Mutating a nanobody against a bacterial YgiT-type zinc finger protein

The target, a YgiT-type zinc finger domain-containing protein: MESCHICGSDKFTEELVNETFEIEGKLILVEGIPAKVCSRCGEITFSSETAENIRLMLNSNQKSQRKIEIDVFAFSA

The starting binder, a 126-residue nanobody: QVQLVESGGGSVQAGGSLRLSCAASGNINRIRVMGWFRQAPGKEREGVAALVTSDGSTYYADSVKGRFTVSLDNAKNTVYLQMNSLKPEDTALYYCAASLIRPINPSYIFAFYDYWGQGTQVTVSA

Here is the predicted structure of the unmutated complex.
Amino acid sequence: MESCHICGSDKFTEELVNETFEIEGKLILVEGIPAKVCSRCGEITFSSETAENIRLMLNSNQKSQRKIEIDVFAFSA
Amino acid sequence: QVQLVESGGGSVQAGGSLRLSCAASGNINRIRVMGWFRQAPGKEREGVAALVTSDGSTYYADSVKGRFTVSLDNAKNTVYLQMNSLKPEDTALYYCAASLIRPINPSYIFAFYDYWGQGTQVTVSA
Repeated sequence: MESCHICGSDKFTEELVNETFEIEGKLILVEGIPAKVCSRCGEITFSSETAENIRLMLNSNQKSQRKIEIDVFAFSA
Repeated sequence: QVQLVESGGGSVQAGGSLRLSCAASGNINRIRVMGWFRQAPGKEREGVAALVTSDGSTYYADSVKGRFTVSLDNAKNTVYLQMNSLKPEDTALYYCAASLIRPINPSYIFAFYDYWGQGTQVTVSA
């Protein structure tokens, strides 16, 4: 059985995860990415097929499913 | 529309140093990450070092940390890999790669590369 290369645990779940990318100065959220997640430390691993699919999707002209607004604050003391 | 050309490979004795260069040309303003990868015979290609072009942040595989340094010369559009304290295990074909996609979580810094060079051979003798 494989072990987590971060913490050594042999306990994993298969989960859908959400990740954020930056492309051309814009933040892009990808939801529902298939991943293997270490149950102990939370380390997330994508298969090479999943990583390639993300790369192809983000480099395409596909329209996003929806847009969200994110408030931006400047730090002030 | 991005071309990457590596140079600087060669043969060296263990403990030696080499500096690899990767010249980028074409539509390079959209590049977000420059990376170095390597593939030894019979092994899968692995990430070695990466540099985020917007802020200069660098990331390294554990096997090379403290021995290799990635850097960028913006004026020449050239990324370098300085390899010190070389070991026979570092023998591989080294590739330069570029990504238009920056993962916000840096754990994925080696995952999403769009453009690849042809590779340059590094051989380290015992």

The target site combined strand residues (Glu19 to Ile23, Leu27, Glu43, Ile44), loop residues (including Glu24 and Phe46) and a helical face (Ala51, Ile54, Arg55, Leu58, Asn59). The nanobody met it mainly through CDR3, with two arginines from CDR1. Numbering is sequential along each chain. All structures and binding changes were computed, not measured in the lab. Each candidate was compared with the template, the best binder up to that point.

Candidate 1, Arg102→Met + Ser107→Arg in CDR3, was predicted to be damaging. Methionine kept both the backbone hydrogen bond and the packing with target Glu22, while Arg107 gained contact with target Ile44. Losing a positive charge beside Glu22 may have mattered, but the two mutations were not separated.

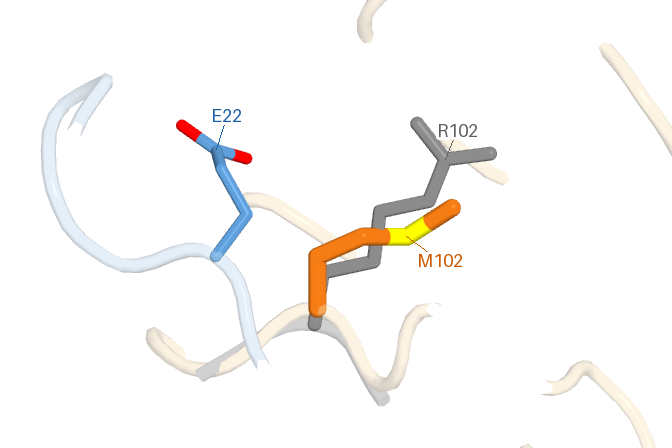
Arg102→Met beside target Glu22, with the old side chain gray, the new one orange and the target blue. These views use one predicted model apiece and draw its polar contacts as dashes; some don't hold up in repeat predictions, and the text doesn't count them.

Leu100→Ile + Asp114→Thr, both in CDR3, was predicted to be tolerated, and the template stayed. Ile100 settled against target Ile23, which leucine had only grazed. Threonine gave up aspartate's salt bridge to target Arg55 and hydrogen bond to Asn59. Either those bonds were dispensable or the new packing offset them.

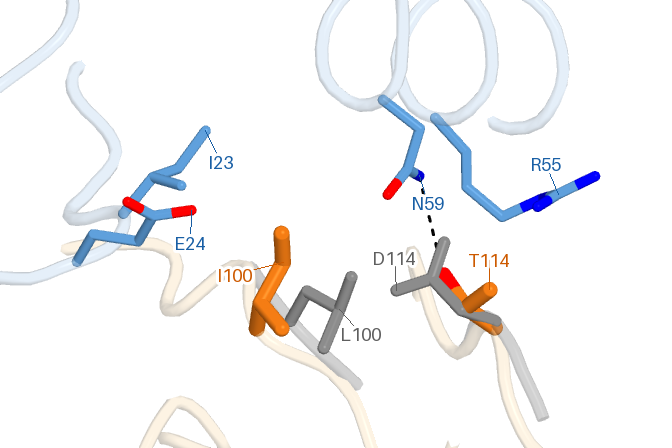
Leu100→Ile + Asp114→Thr with target Ile23, Glu24, Arg55 and Asn59.

With Arg32→His + Phe112→Lys, the modelled interface deteriorated sharply, and no reliable binding pose emerged. Arg32, in CDR1, had formed a salt bridge with target Glu22. Phe112, in CDR3, had lain against target Phe21, Ala51, Ile54 and Arg55. A lysine charge probably suited that largely nonpolar patch poorly, though either mutation could have contributed.

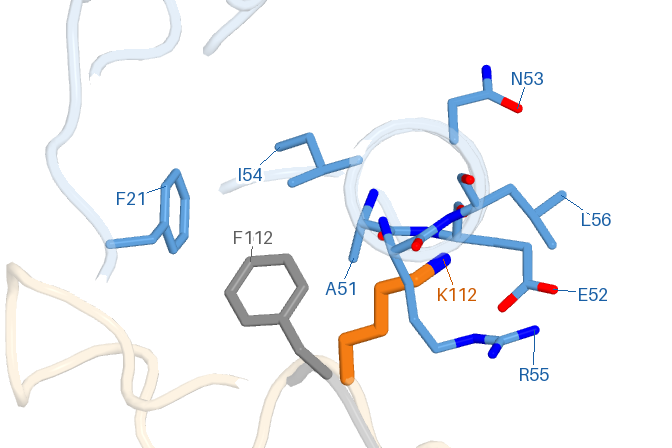
Phe112→Lys laid onto the template's pose, near target Phe21, Ala51, Ile54 and Arg55.

Ile104→Val left the modelled interaction essentially unchanged and was not carried forward. The shorter CDR3 side chain lost target Leu27 but still touched Thr20 and Phe21, and the backbone hydrogen bond to Thr20 survived. The reach to Leu27 therefore seemed to matter little.

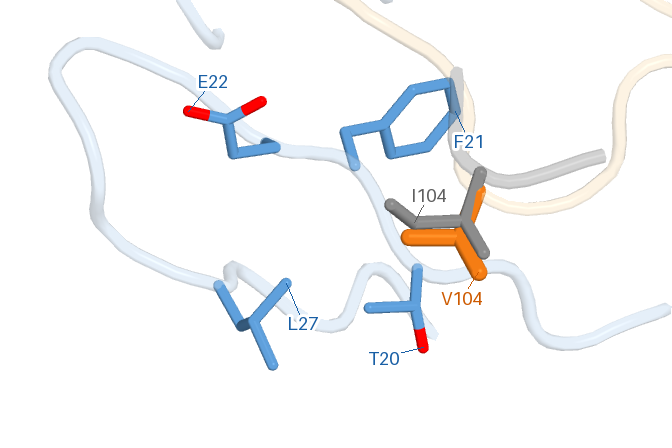
Ile104→Val with target Thr20, Phe21, Glu22 and Leu27.

Tyr108→Met + Ala111→Leu in CDR3 was predicted to be advantageous and became the template. Methionine lost tyrosine's hydrogen bond to target Glu19 and its contact with Ile44, but kept Phe46 and reached Phe21. Binder Asn105 now hydrogen-bonded to Glu19, and Leu111 brushed Phe46. A flexible nonpolar chain may have fitted better between the target's aromatic rings.

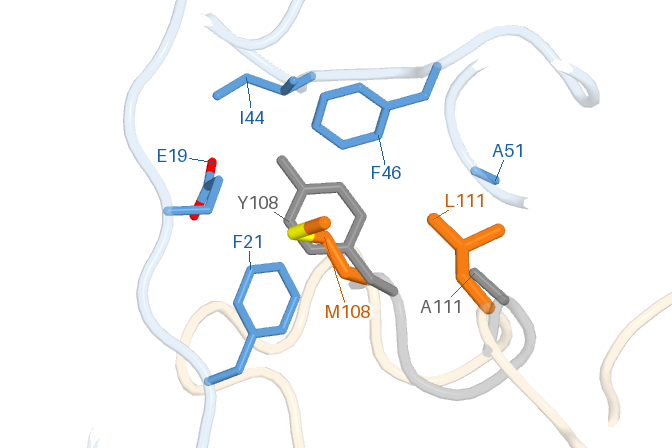
Tyr108→Met + Ala111→Leu with target Glu19, Phe21, Ile44, Phe46 and Ala51.

The modelled interaction got weaker with Ile101→Leu + Leu111→Tyr + Phe112→Trp, all in CDR3. Tyr111 and Trp112 added hydrogen bonds to the target backbone at Phe46 and Ala51, respectively. However, Leu101 lost target Arg55, binder Met108 left target Phe21, and binder Asn105 released target Glu19. The larger rings may have displaced their neighbours.

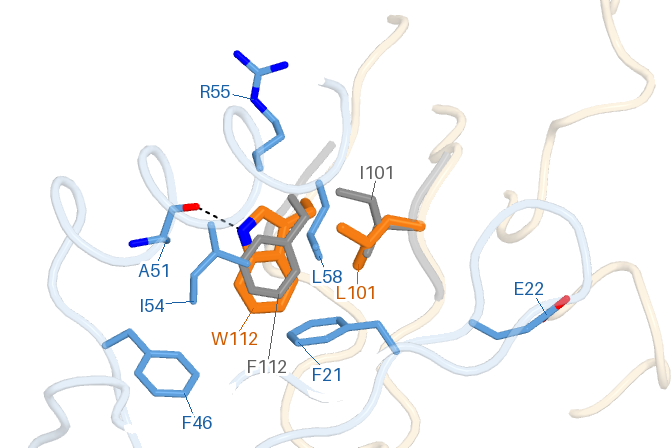
Phe112→Trp + Ile101→Leu near target Phe21, Phe46, Ala51, Ile54, Arg55 and Leu58.

Candidate 7, Asp55→Ser + Met108→Leu + Tyr113→Ile, improved the modelled interface and became the template. Leu108 retained target Glu19 and Phe46 but not Phe21. Binder position 55, in CDR2, had no lasting contact before or after, and position 113, in CDR3, only skimmed target Arg55. Elsewhere, binder Arg102 gained a salt bridge to target Glu22, and binder Phe112 exchanged target Arg55 for Phe46. No single mutation could be credited.

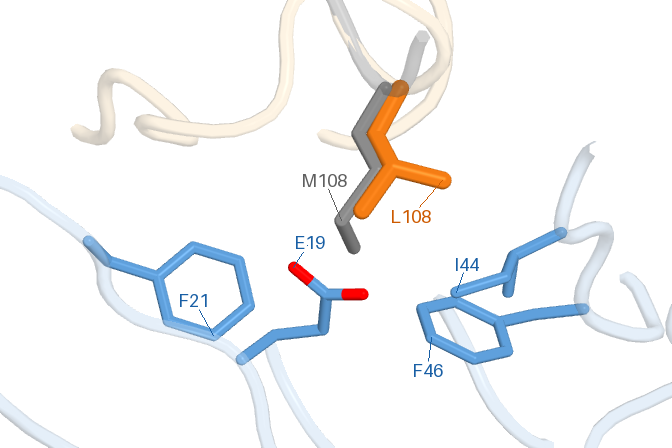
Met108→Leu with target Glu19, Phe21, Ile44 and Phe46.

Pro103→Tyr + Ile104→Asn was predicted to be severely damaging, leaving no trustworthy pose. Both original CDR3 residues had rested on target Phe21, beside the backbone hydrogen bonds to Thr20 and Glu22. Removing proline's rigidity while making its neighbour polar plausibly undid this pairing with the target strand.

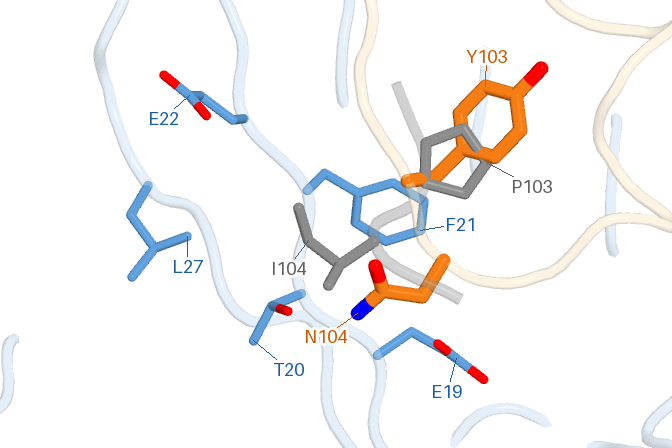
Pro103→Tyr + Ile104→Asn near target Glu19 to Glu22 and Leu27.

For Phe112→Tyr + Ile113→Leu, the modelled interaction got much weaker. Tyrosine retained target Phe21, Ala51 and Ile54 but lost Phe46, while position 113 stayed marginal. The added hydroxyl, costly to bury without a partner, was the likelier cause.

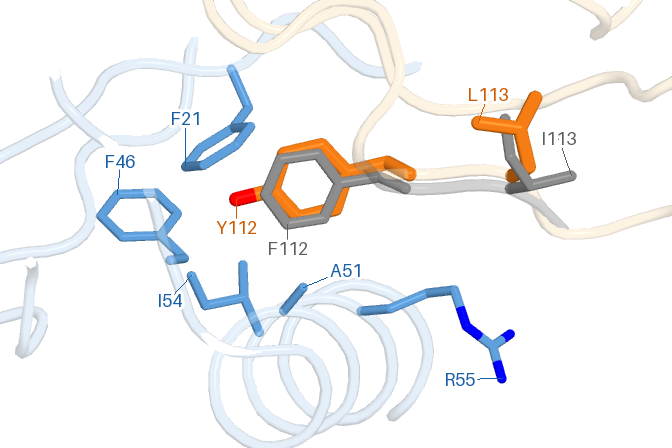
Phe112→Tyr + Ile113→Leu with target Phe21, Phe46, Ala51, Ile54 and Arg55.

Arg32→Asn + Leu100→Phe + Pro103→His caused a large deterioration of the modelled interface. Asn32 replaced the salt bridge to target Glu22 with a hydrogen bond to its backbone, and Phe100 made no more contact than leucine had. His103 kept target Phe21 and bonded to Glu19, but binder Asn105 and Leu108 lost Glu19. The missing charge and the missing proline were both plausible causes.

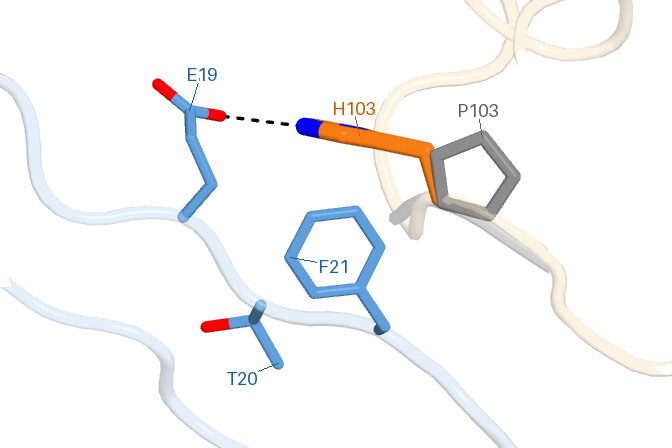
Pro103→His with target Glu19, Thr20 and Phe21.

Candidate 11, Arg32→Thr + Ile104→Trp, was predicted to be damaging. Threonine only grazed target Glu22 and Glu24, where arginine had made a salt bridge and a packing contact. Tryptophan kept target Thr20 and Leu27 but lost Phe21, which both isoleucine and valine had touched. Either loss could have accounted for the result.

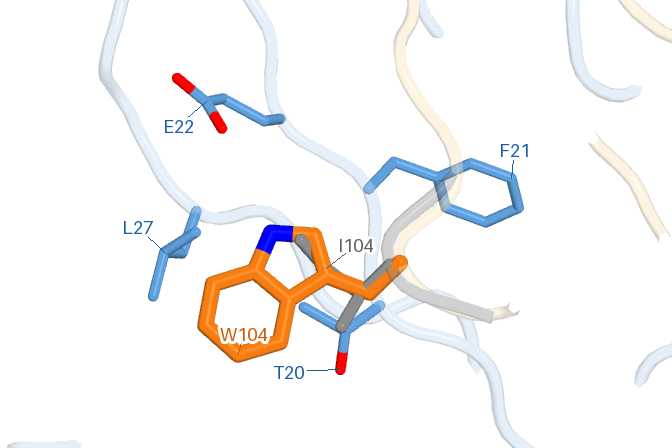
Ile104→Trp with target Thr20, Phe21, Glu22 and Leu27.

Asp114→Arg alone made the modelled interaction weaker. The salt bridge to target Arg55 and hydrogen bond to Asn59 disappeared, and two positive charges now sat close together. Since neutral threonine had been tolerated here, albeit alongside another mutation, repulsion seemed a better explanation than the lost bonds alone.

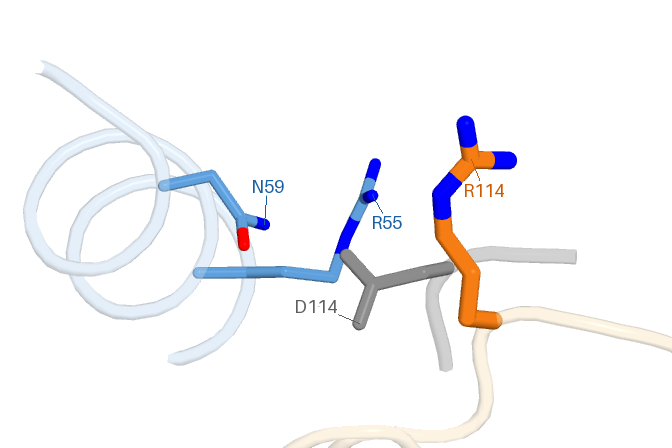
Asp114→Arg with target Arg55 and Asn59.

With Ser54→Gly + Ile101→Val, the modelled interface deteriorated. Binder position 54, in CDR2, made no consistent contact in either form. Isoleucine had spanned target Phe21, Ile23, Arg55 and Leu58, whereas valine fell short of Arg55, and binder Ile104 also slipped off Phe21. The smaller side chain probably underfilled the space between strand and helix.

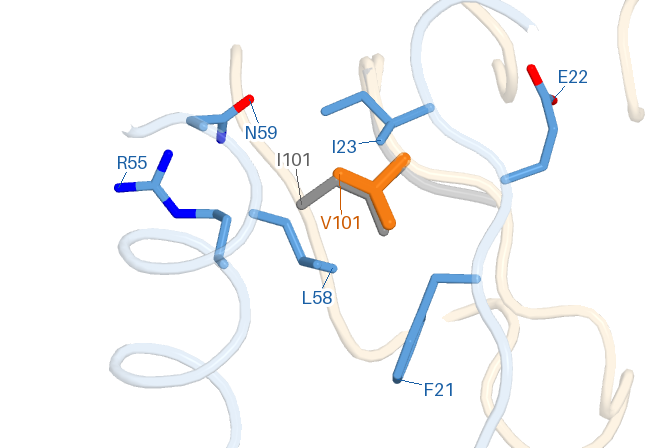
Ile101→Val near target Phe21, Ile23, Arg55 and Leu58.

Leu100→Val + Ile101→Val was predicted to be damaging. Position 100 remained peripheral, while Val101 held only target Phe21 and Leu58, losing Ile23 and Arg55. This recurrence with a different partner mutation strengthened the case for isoleucine at 101.

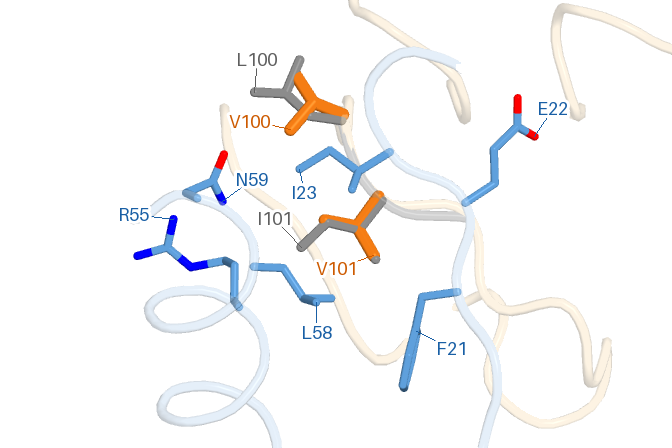
Leu100→Val + Ile101→Val near target Phe21, Ile23, Arg55 and Leu58.

Phe112→Tyr by itself made the modelled interaction far weaker. The ring lost target Phe21, Phe46, Ala51 and Ile54, and lay against Arg55 instead. One hydroxyl was thus enough for a large predicted loss, presumably because this nonpolar pocket could not accommodate it.

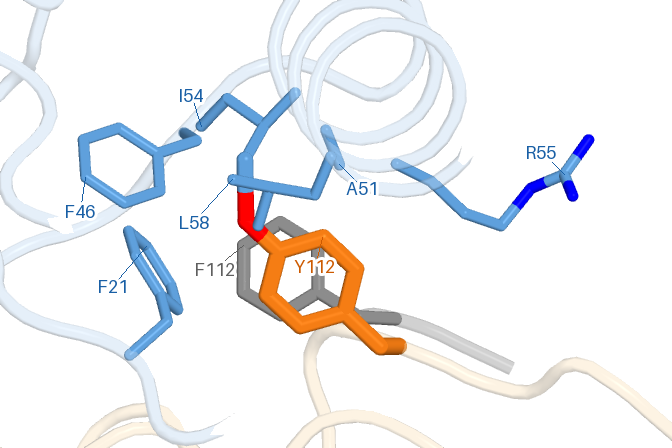
Phe112→Tyr with target Phe21, Phe46, Ala51, Ile54, Arg55 and Leu58.

Ile113→Tyr, restoring the starting residue, was predicted to be advantageous and became the template. Both side chains only skimmed target Arg55, so direct contacts did not explain the gain. The effect may have been indirect, as binder Leu111 now packed against target Ala51 and binder Phe112 traded target Phe46 for Arg55. Candidate 7 had therefore probably gained through its other mutations.

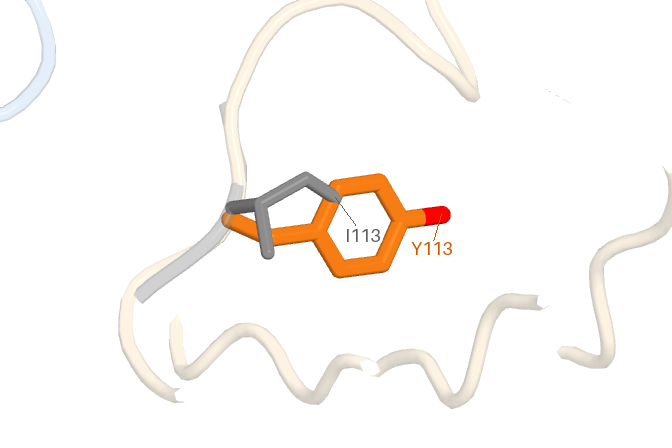
Ile113→Tyr, with no target residue near enough to be drawn.

This was the best design overall. It carried Asp55→Ser + Tyr108→Leu + Ala111→Leu, and its confidently modelled interface was far better than the starting one.

The final binder: QVQLVESGGGSVQAGGSLRLSCAASGNINRIRVMGWFRQAPGKEREGVAALVTSSGSTYYADSVKGRFTVSLDNAKNTVYLQMNSLKPEDTALYYCAASLIRPINPSLIFLFYDYWGQGTQVTVSA

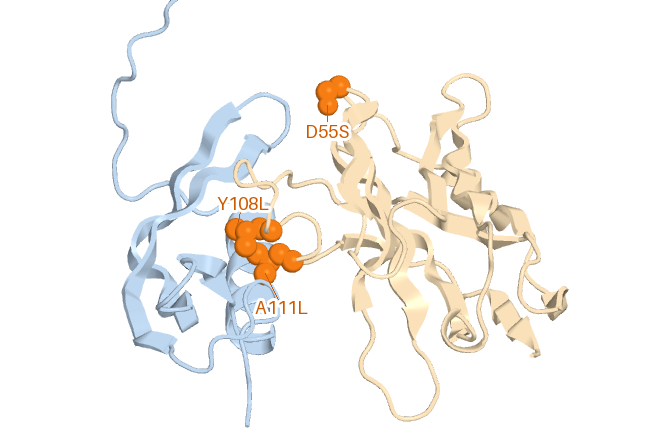
The final complex, with the target pale blue, the binder pale orange and side chains differing from the start as orange spheres.

The predictions favored a nonpolar CDR3 core gathered around target Phe21. The clearest preference was for phenylalanine at binder position 112, against target Ala51 and Ile54. Isoleucine appeared best at 101, bridging strand and helix, as did proline at 103 and isoleucine or valine at 104, next to the backbone hydrogen bonds with target Thr20 and Glu22. Leucines at 108 and 111 covered target Phe46 in the best design, and tyrosine outperformed isoleucine at 113.

Around that core, the predictions favored complementary charge: binder Arg30, Arg32 and Arg102 facing target Glu22 and Glu24, and aspartate or perhaps a neutral residue at 114 facing target Arg55. The evidence for the arginines, Ile101 and Pro103 was weaker, resting on contacts and combined mutations. The changes to avoid were a hydroxyl at 112, a positive charge at 114 and, less certainly, smaller, bulkier or polar replacements that disturbed the core's packing.